The target is a DUF1311 domain-containing protein from Boseongicola sp.

Target sequence: MRFLLILALGFLSPFPVKADALLLEDFAVFQGVSDVSKNATGRAEIVACLQGTKTPRSCIGLLVRSCEDDAVACEAREASIWEHYGYDIYLALRRSLGGPDWIDEAHRRIGAEMVARCETASNEAVTSCQLREAAGRALDLRFALVAP

Starting minibinder sequence: MISLSKLLSNLDPDEREEIMEVLKEFDLEGVIDNFLENYPLDDEDNLPEAAEKFFDEMREHFKEKGFDDFFDDGDGDDFFFAIFLLIVKLIKRA

Predicted complex (target, then binder):
Amino acid sequence: MRFLLILALGFLSPFPVKADALLLEDFAVFQGVSDVSKNATGRAEIVACLQGTKTPRSCIGLLVRSCEDDAVACEAREASIWEHYGYDIYLALRRSLGGPDWIDEAHRRIGAEMVARCETASNEAVTSCQLREAAGRALDLRFALVAP
Amino acid sequence: MISLSKLLSNLDPDEREEIMEVLKEFDLEGVIDNFLENYPLDDEDNLPEAAEKFFDEMREHFKEKGFDDFFDDGDGDDFFFAIFLLIVKLIKRA
């Protein structure tokens, strides 16, 4: 009875989406493909690439290189994966720093600048810019996690 | 008086080497040491302003050394911010 009530309360718990989605929305600024199953598989492949290399930037475009969809869809999907991966790294950094509000504002500003750069890029497709920026941001945050 | 060498002294050798590899690639040891001498980072209330000063000094250093092409179209603020957060984390552990 007690476990069923706990599960029912947890099940009826309002979607945690608003708290996490607000912070995620401030961090993940590129609208990517929302195919959850492809994104989970793709993330696992990217993580495996990162674990097997001394040059993490070589993992950027990993999924695009094997993607059979059109280039725009492939780039958008991988960019979205990098953004969500970077968000999980950001949450770990935020926790290790005691959750100060000022780092959220700084990351929000950086994200806005990324959007502006990709919207004004004249020599590059928007989705190619988004992939590069999202992956670069995630890898920079990953470097900040090098010491626990 | 906190120095970069002191902050790194508490890390495992593999962690220290990984950090030092990046810092040496962009010639950052002196810039970070000078920043730490001029901007105490132990007061949480000062961190937002210190972060902006750090971005300015790092941007200036990258322009002076000719490293700013490393970021393609970007200004490198995401990289500089990641380094700043690493430093703050190391100070909190010290």

All structures and binding outcomes here are predicted by computer, and none has been measured.

The first trial makes the binder mutations D73->V and D77->E. D73, in a loop, only grazes target R117 and R132, while D77, in the C-terminal helix, forms a salt bridge with target R109 near the like-charged E113. The mutations are predicted to make the binder hold the target about as well as before, so the starting design remains the running best. V73 rests against target R117 and E133, and E77 reaches I110. Glutamate preserves both the attraction to R109 and the repulsion from E113, which may be why little changes.

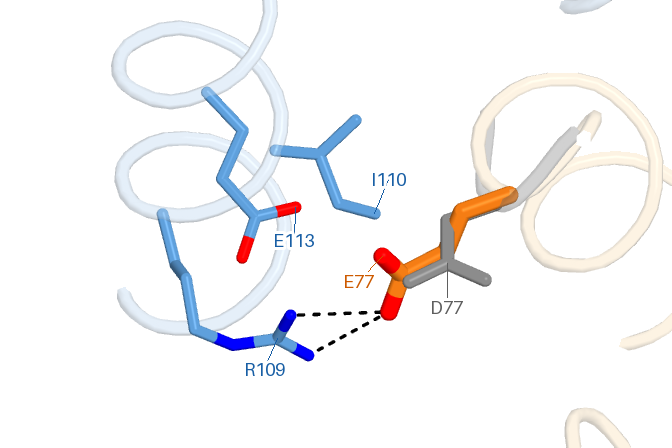
Binder D77->E beside target R109, I110 and E113, with the old side chain in gray, the new one in orange and target residues in blue. Each close-up shows one of several predicted models, with close polar atoms joined by dashes; the text counts only contacts that most of the models share.

The second trial changes the binder by L85->F and K92->M, both in the C-terminal helix. L85 lies against target L97, which K92 just brushes. What follows for predicted binding is severe impairment. The variant has no reliable placement on the target, so its contacts cannot be read. A rigid ring may fit poorly where leucine sits, though K92->M could also contribute.

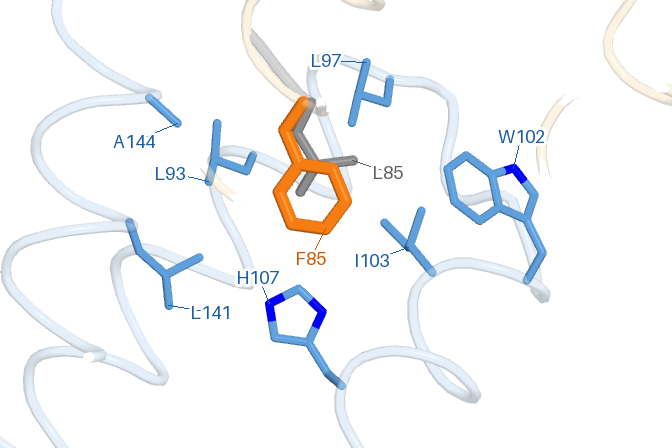
Binder L85->F, overlaid on the earlier design's pose, with target L97, W102 and A144.

The third trial introduces A82->S and K92->E into the same helix, where A82 sits against target D140 and K92 is at the fringe of L97. When these are modeled, the complex is destabilized. S82 hydrogen-bonds to the backbone of target D140 and L141, and binder D73 gains a backbone bond to R117, but binder F79 loses its backbone bond to D140. E92 remains peripheral. The new bonds may not repay the cost of burying a hydroxyl, although the charge reversal at 92 cannot be excluded.

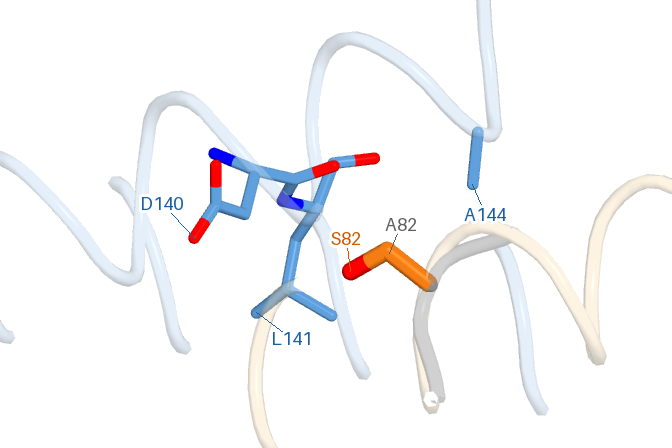
Binder A82->S with target D140, L141 and A144, the old binder overlaid on the new pose.

The fourth trial combines L85->F with L86->F. Binder L85 touches target L97, and its neighbor L86 touches F143 and A144. The pair is predicted to make the binder bind far worse, and no dependable complex emerges. Both variants containing F85 fare badly, which suggests that this hydrophobic patch is sensitive to shape, but neither isolates that mutation.

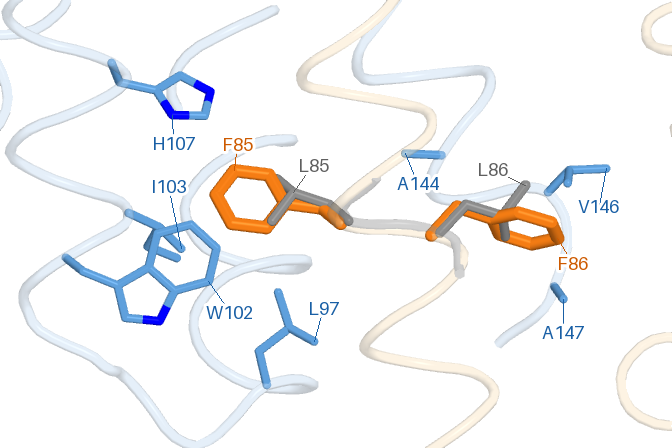
Binder L85->F and L86->F, overlaid on the earlier design's pose, near target L97, W102, A144 and V146.

In the fifth trial the binder is changed by A51->R and F81->Y. A51, in the fourth helix, touches target W102, and F81 nestles among W102, I103, A106, H107 and I110. The expected result is a large loss of binding, with the binder's position left uncertain. Either a long, charged arginine or a hydroxyl on the ring could plausibly upset this largely nonpolar site.

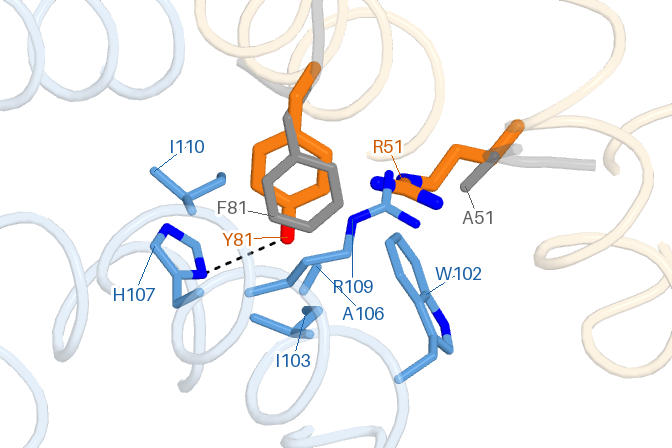
Binder F81->Y and A51->R near target W102, I103, A106, H107, R109 and I110.

The sixth trial makes I19->M and F79->R. Binder I19, in the second helix, contacts target F143 and V146, while F79 lies against D140 and bonds to it through the backbone. When the pair is modeled, the complex is strongly destabilized and has no trustworthy arrangement. Arginine might seem a natural partner for D140, but losing the ring, or the branched shape of I19, may disturb the binder's packing.

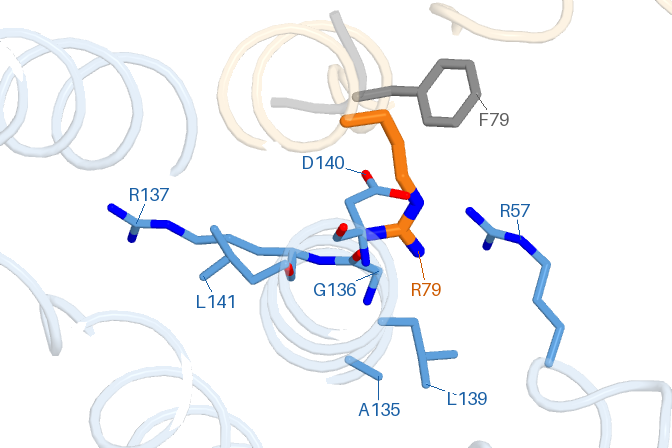
Binder F79->R, overlaid on the earlier design's pose, near target R57, R137 and D140.

The seventh trial makes D78->S and L86->I in the C-terminal helix. Binder D78 sits close to the similarly negative target D140, and L86 meets F143 and A144. These mutations are predicted to make the binder bind better, and the variant becomes the running best. S78 hydrogen-bonds to D140, and I86 adds target A147 to the leucine's contacts. Binder L11, E15 and I19 now meet target P148, while a few contacts with F143, V146 and A147 lapse. Replacing a repulsion with a hydrogen bond is an attractive explanation, though I86 may share the credit.

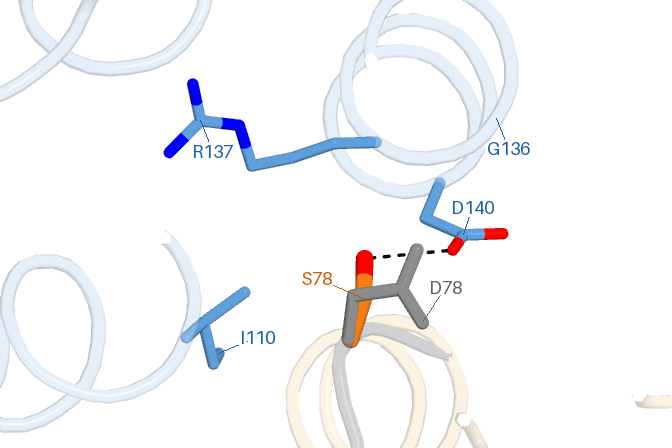
Binder D78->S with target I110, G136, R137 and D140.

The eighth trial changes this new running best by A82->L and R93->Q. Binder A82 lies against target D140, and R93, near the chain's end, now only skims P148. Predicted binding is greatly impaired, and no credible binding geometry is found. The likelier cause is leucine crowding a close approach between helices, since R93 has so little contact to lose.

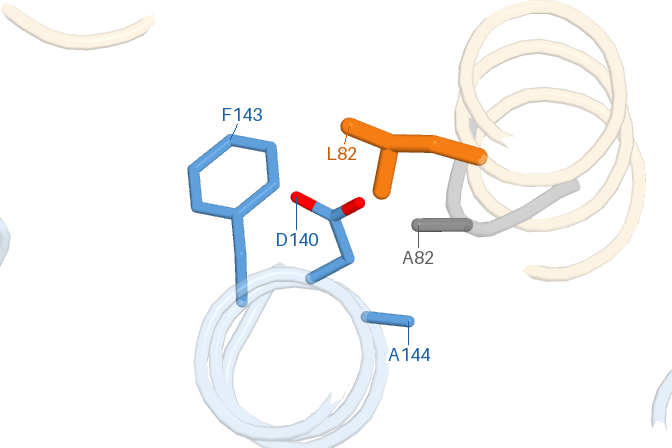
Binder A82->L with target D140, F143 and A144.

The ninth trial brings P48->Q and S78->V. Binder P48, in the fourth helix, leans on target W102, and S78 hydrogen-bonds to D140. In the model, the complex is greatly destabilized. Q48 still touches W102, and V78 contacts target I110, R137 and D140, but valine cannot form the serine's hydrogen bond. Binder F81 gains target L141, whereas F79 loses its backbone bond to D140, and F55 and L85 lose R109 and L93 respectively. A nonpolar group probably suits D140 poorly, though removing the proline may also matter.

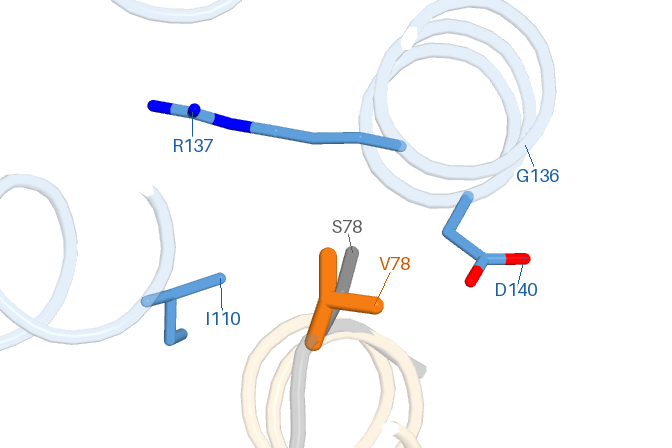
Binder S78->V with target I110, G136, R137 and D140.

The tenth trial makes D73->Y and L85->M. In the running best, binder D73 pairs with target R132 near the like-charged E124, and L85 touches L93 and W102. The mutations are predicted to leave binding essentially unchanged, and neither is kept. Y73 spreads across target R57, R132, E133, G136 and D140, hydrogen-bonding to the last, while M85 meets L93, L97 and A144. Neighboring loop residues gain polar contacts, but binder D75 loses its salt bridge with target R117. The gains may merely offset the lost ion pairs.

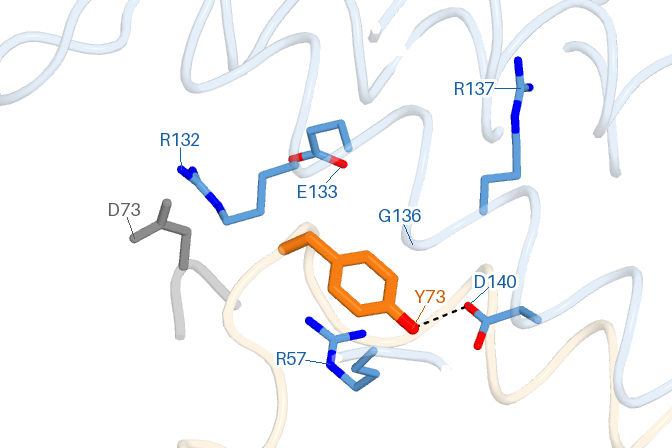
Binder D73->Y with target R57, R132, E133, G136 and D140, the old binder overlaid on the new pose.

In the eleventh trial the binder is changed by D75->S and L85->M, replacing the loop aspartate that pairs with target R117 and the leucine that touches L93 and W102. There is no appreciable net effect on predicted binding, and the running best stands. S75 stays against R117 without the ion pair, and M85 again meets target L93, L97 and A144. The salt bridge appears dispensable, and flexible methionine seems to adapt where phenylalanine may not.

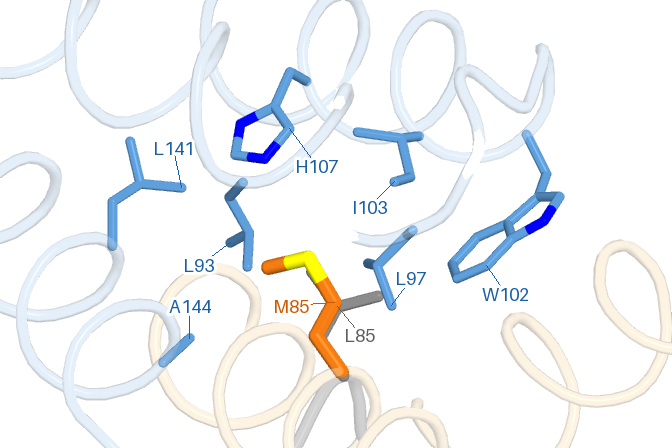
Binder L85->M with target L93, L97, W102 and A144.

The twelfth trial makes S78->R and F81->G, removing the binder's hydroxyl bond to target D140 and the ring that spans W102, I103, A106, H107 and I110. When these are modeled, the complex is severely destabilized, and the binder finds no convincing position. Glycine would leave the pocket empty and could loosen the helix, while arginine would bring a positive charge near target R137.

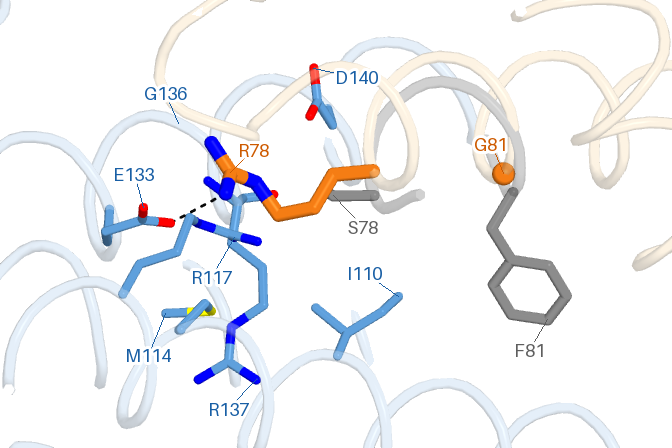
Binder S78->R and F81->G near target I110, R117, R137 and D140.

The thirteenth trial pairs D75->M with F81->K. Binder D75 forms the salt bridge with target R117, and F81 fills the pocket between W102 and I110. The pair is predicted to make the binder bind worse. M75 rests on R117. K81 keeps contact with target A106, H107 and I110 and hydrogen-bonds to H107 and the I103 backbone, but no longer touches W102. Binder F55 also loses target R109, and contacts shift around the target's tail. Lysine's hydrocarbon stem probably replaces the ring only in part.

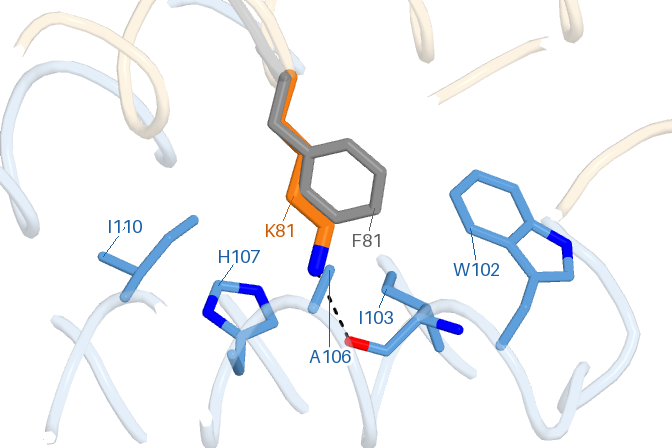
Binder F81->K with target W102, I103, A106, H107 and I110.

The fourteenth trial changes the binder by S78->N and A82->I, whose original residues both meet target D140, the serine through a hydrogen bond. What follows is a steep fall in predicted binding, with no well-defined complex. Asparagine can still donate hydrogen bonds and is close in size to the starting aspartate, so suspicion falls more on I82, which, like leucine, may be too bulky.

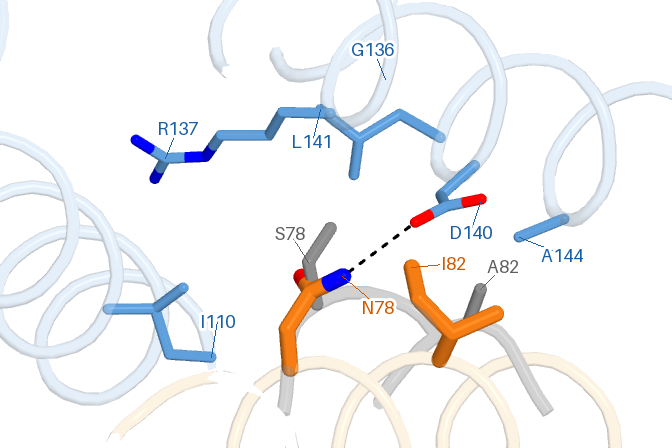
Binder S78->N and A82->I near target R137, D140, L141 and A144.

The fifteenth trial makes D75->S and K89->Q. Binder D75 pairs with target R117, and K89, late in the C-terminal helix, hydrogen-bonds to the backbone of A144, L145 and A147. When the pair is modeled, the complex is stabilized, and this variant becomes the running best. S75 lies against R117. Q89 hydrogen-bonds to target S96 and the backbone of A144 and V146, and also touches L97 and V146. Binder L11, E15 and I19 release target P148, with E15 moving to V146 and A147 and I19 returning to F143. Because D75->S brought no gain alongside L85->M, Q89 is the likelier source of the improvement. Its neutral amide can both donate and accept hydrogen bonds, which may suit this partly nonpolar site.

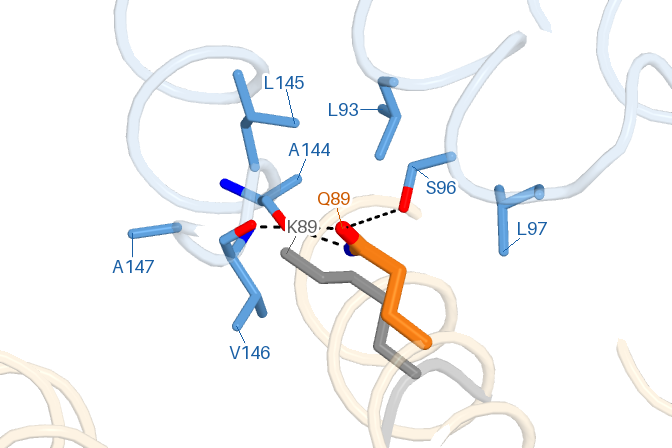
Binder K89->Q with target S96, L97, A144, L145, V146 and A147.

The sixteenth trial makes P48->K and L90->I. Binder P48 rests on target W102, and L90 makes only glancing contact with V146. The mutations are predicted to weaken binding. K48 keeps W102 and adds a salt bridge with target E105, but I90 has no consistent contact. Binder Q89 loses its bonds to S96 and V146, and R93 loses its bond to V146. The ion pair may be too little compensation for this loosened network.

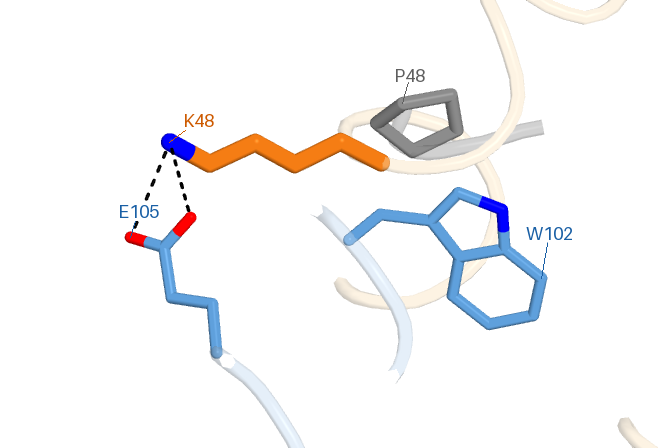
Binder P48->K with target W102 and E105.

The overall best is the design from the fifteenth trial, which carries D75->S, D78->S, L86->I and K89->Q. It is predicted to bind far better than the starting design, and its modeled interface is well defined.

Final sequence: MISLSKLLSNLDPDEREEIMEVLKEFDLEGVIDNFLENYPLDDEDNLPEAAEKFFDEMREHFKEKGFDDFFDDGSGDSFFFAIFLIIVQLIKRA

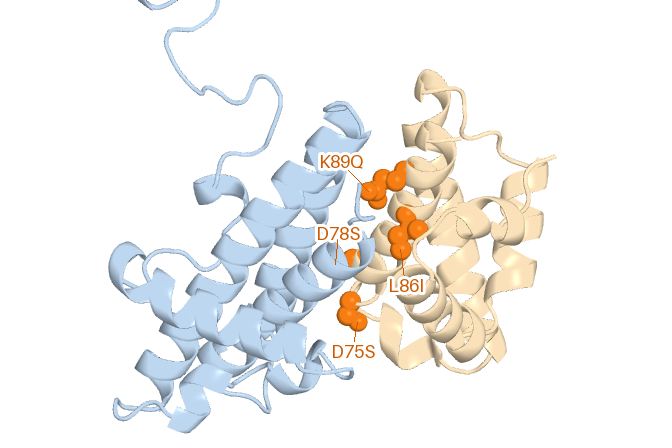
The whole final complex, with the target in pale blue, the binder in pale orange and the side chains that differ from the start as orange spheres.

The predictions favor a binder whose C-terminal helix matches the target in both shape and polarity, although the mutations come in pairs and individual preferences remain inferences. Phenylalanine at binder position 81 fills the pocket of target W102, I103, A106, H107 and I110, with binder L47, P48 and F84 also covering W102. Position 85 suits leucine or methionine near target L93, and position 86 suits an aliphatic residue such as isoleucine against F143 and A144. Facing target D140, the preference is for a small hydrogen-bond donor, serine, at 78 and for alanine at 82. Glutamine at 89 links target S96 to the backbone of A144 and V146, while the binder's loop positions 73 and 75 appear permissive.

The predictions argue against a negative charge at binder position 78, bulk at 82, aromatic rings at 85 and 86, and replacing P48, F79 or F81. They also suggest that an added hydrogen bond or salt bridge is worth little if it disturbs the contacts already in place.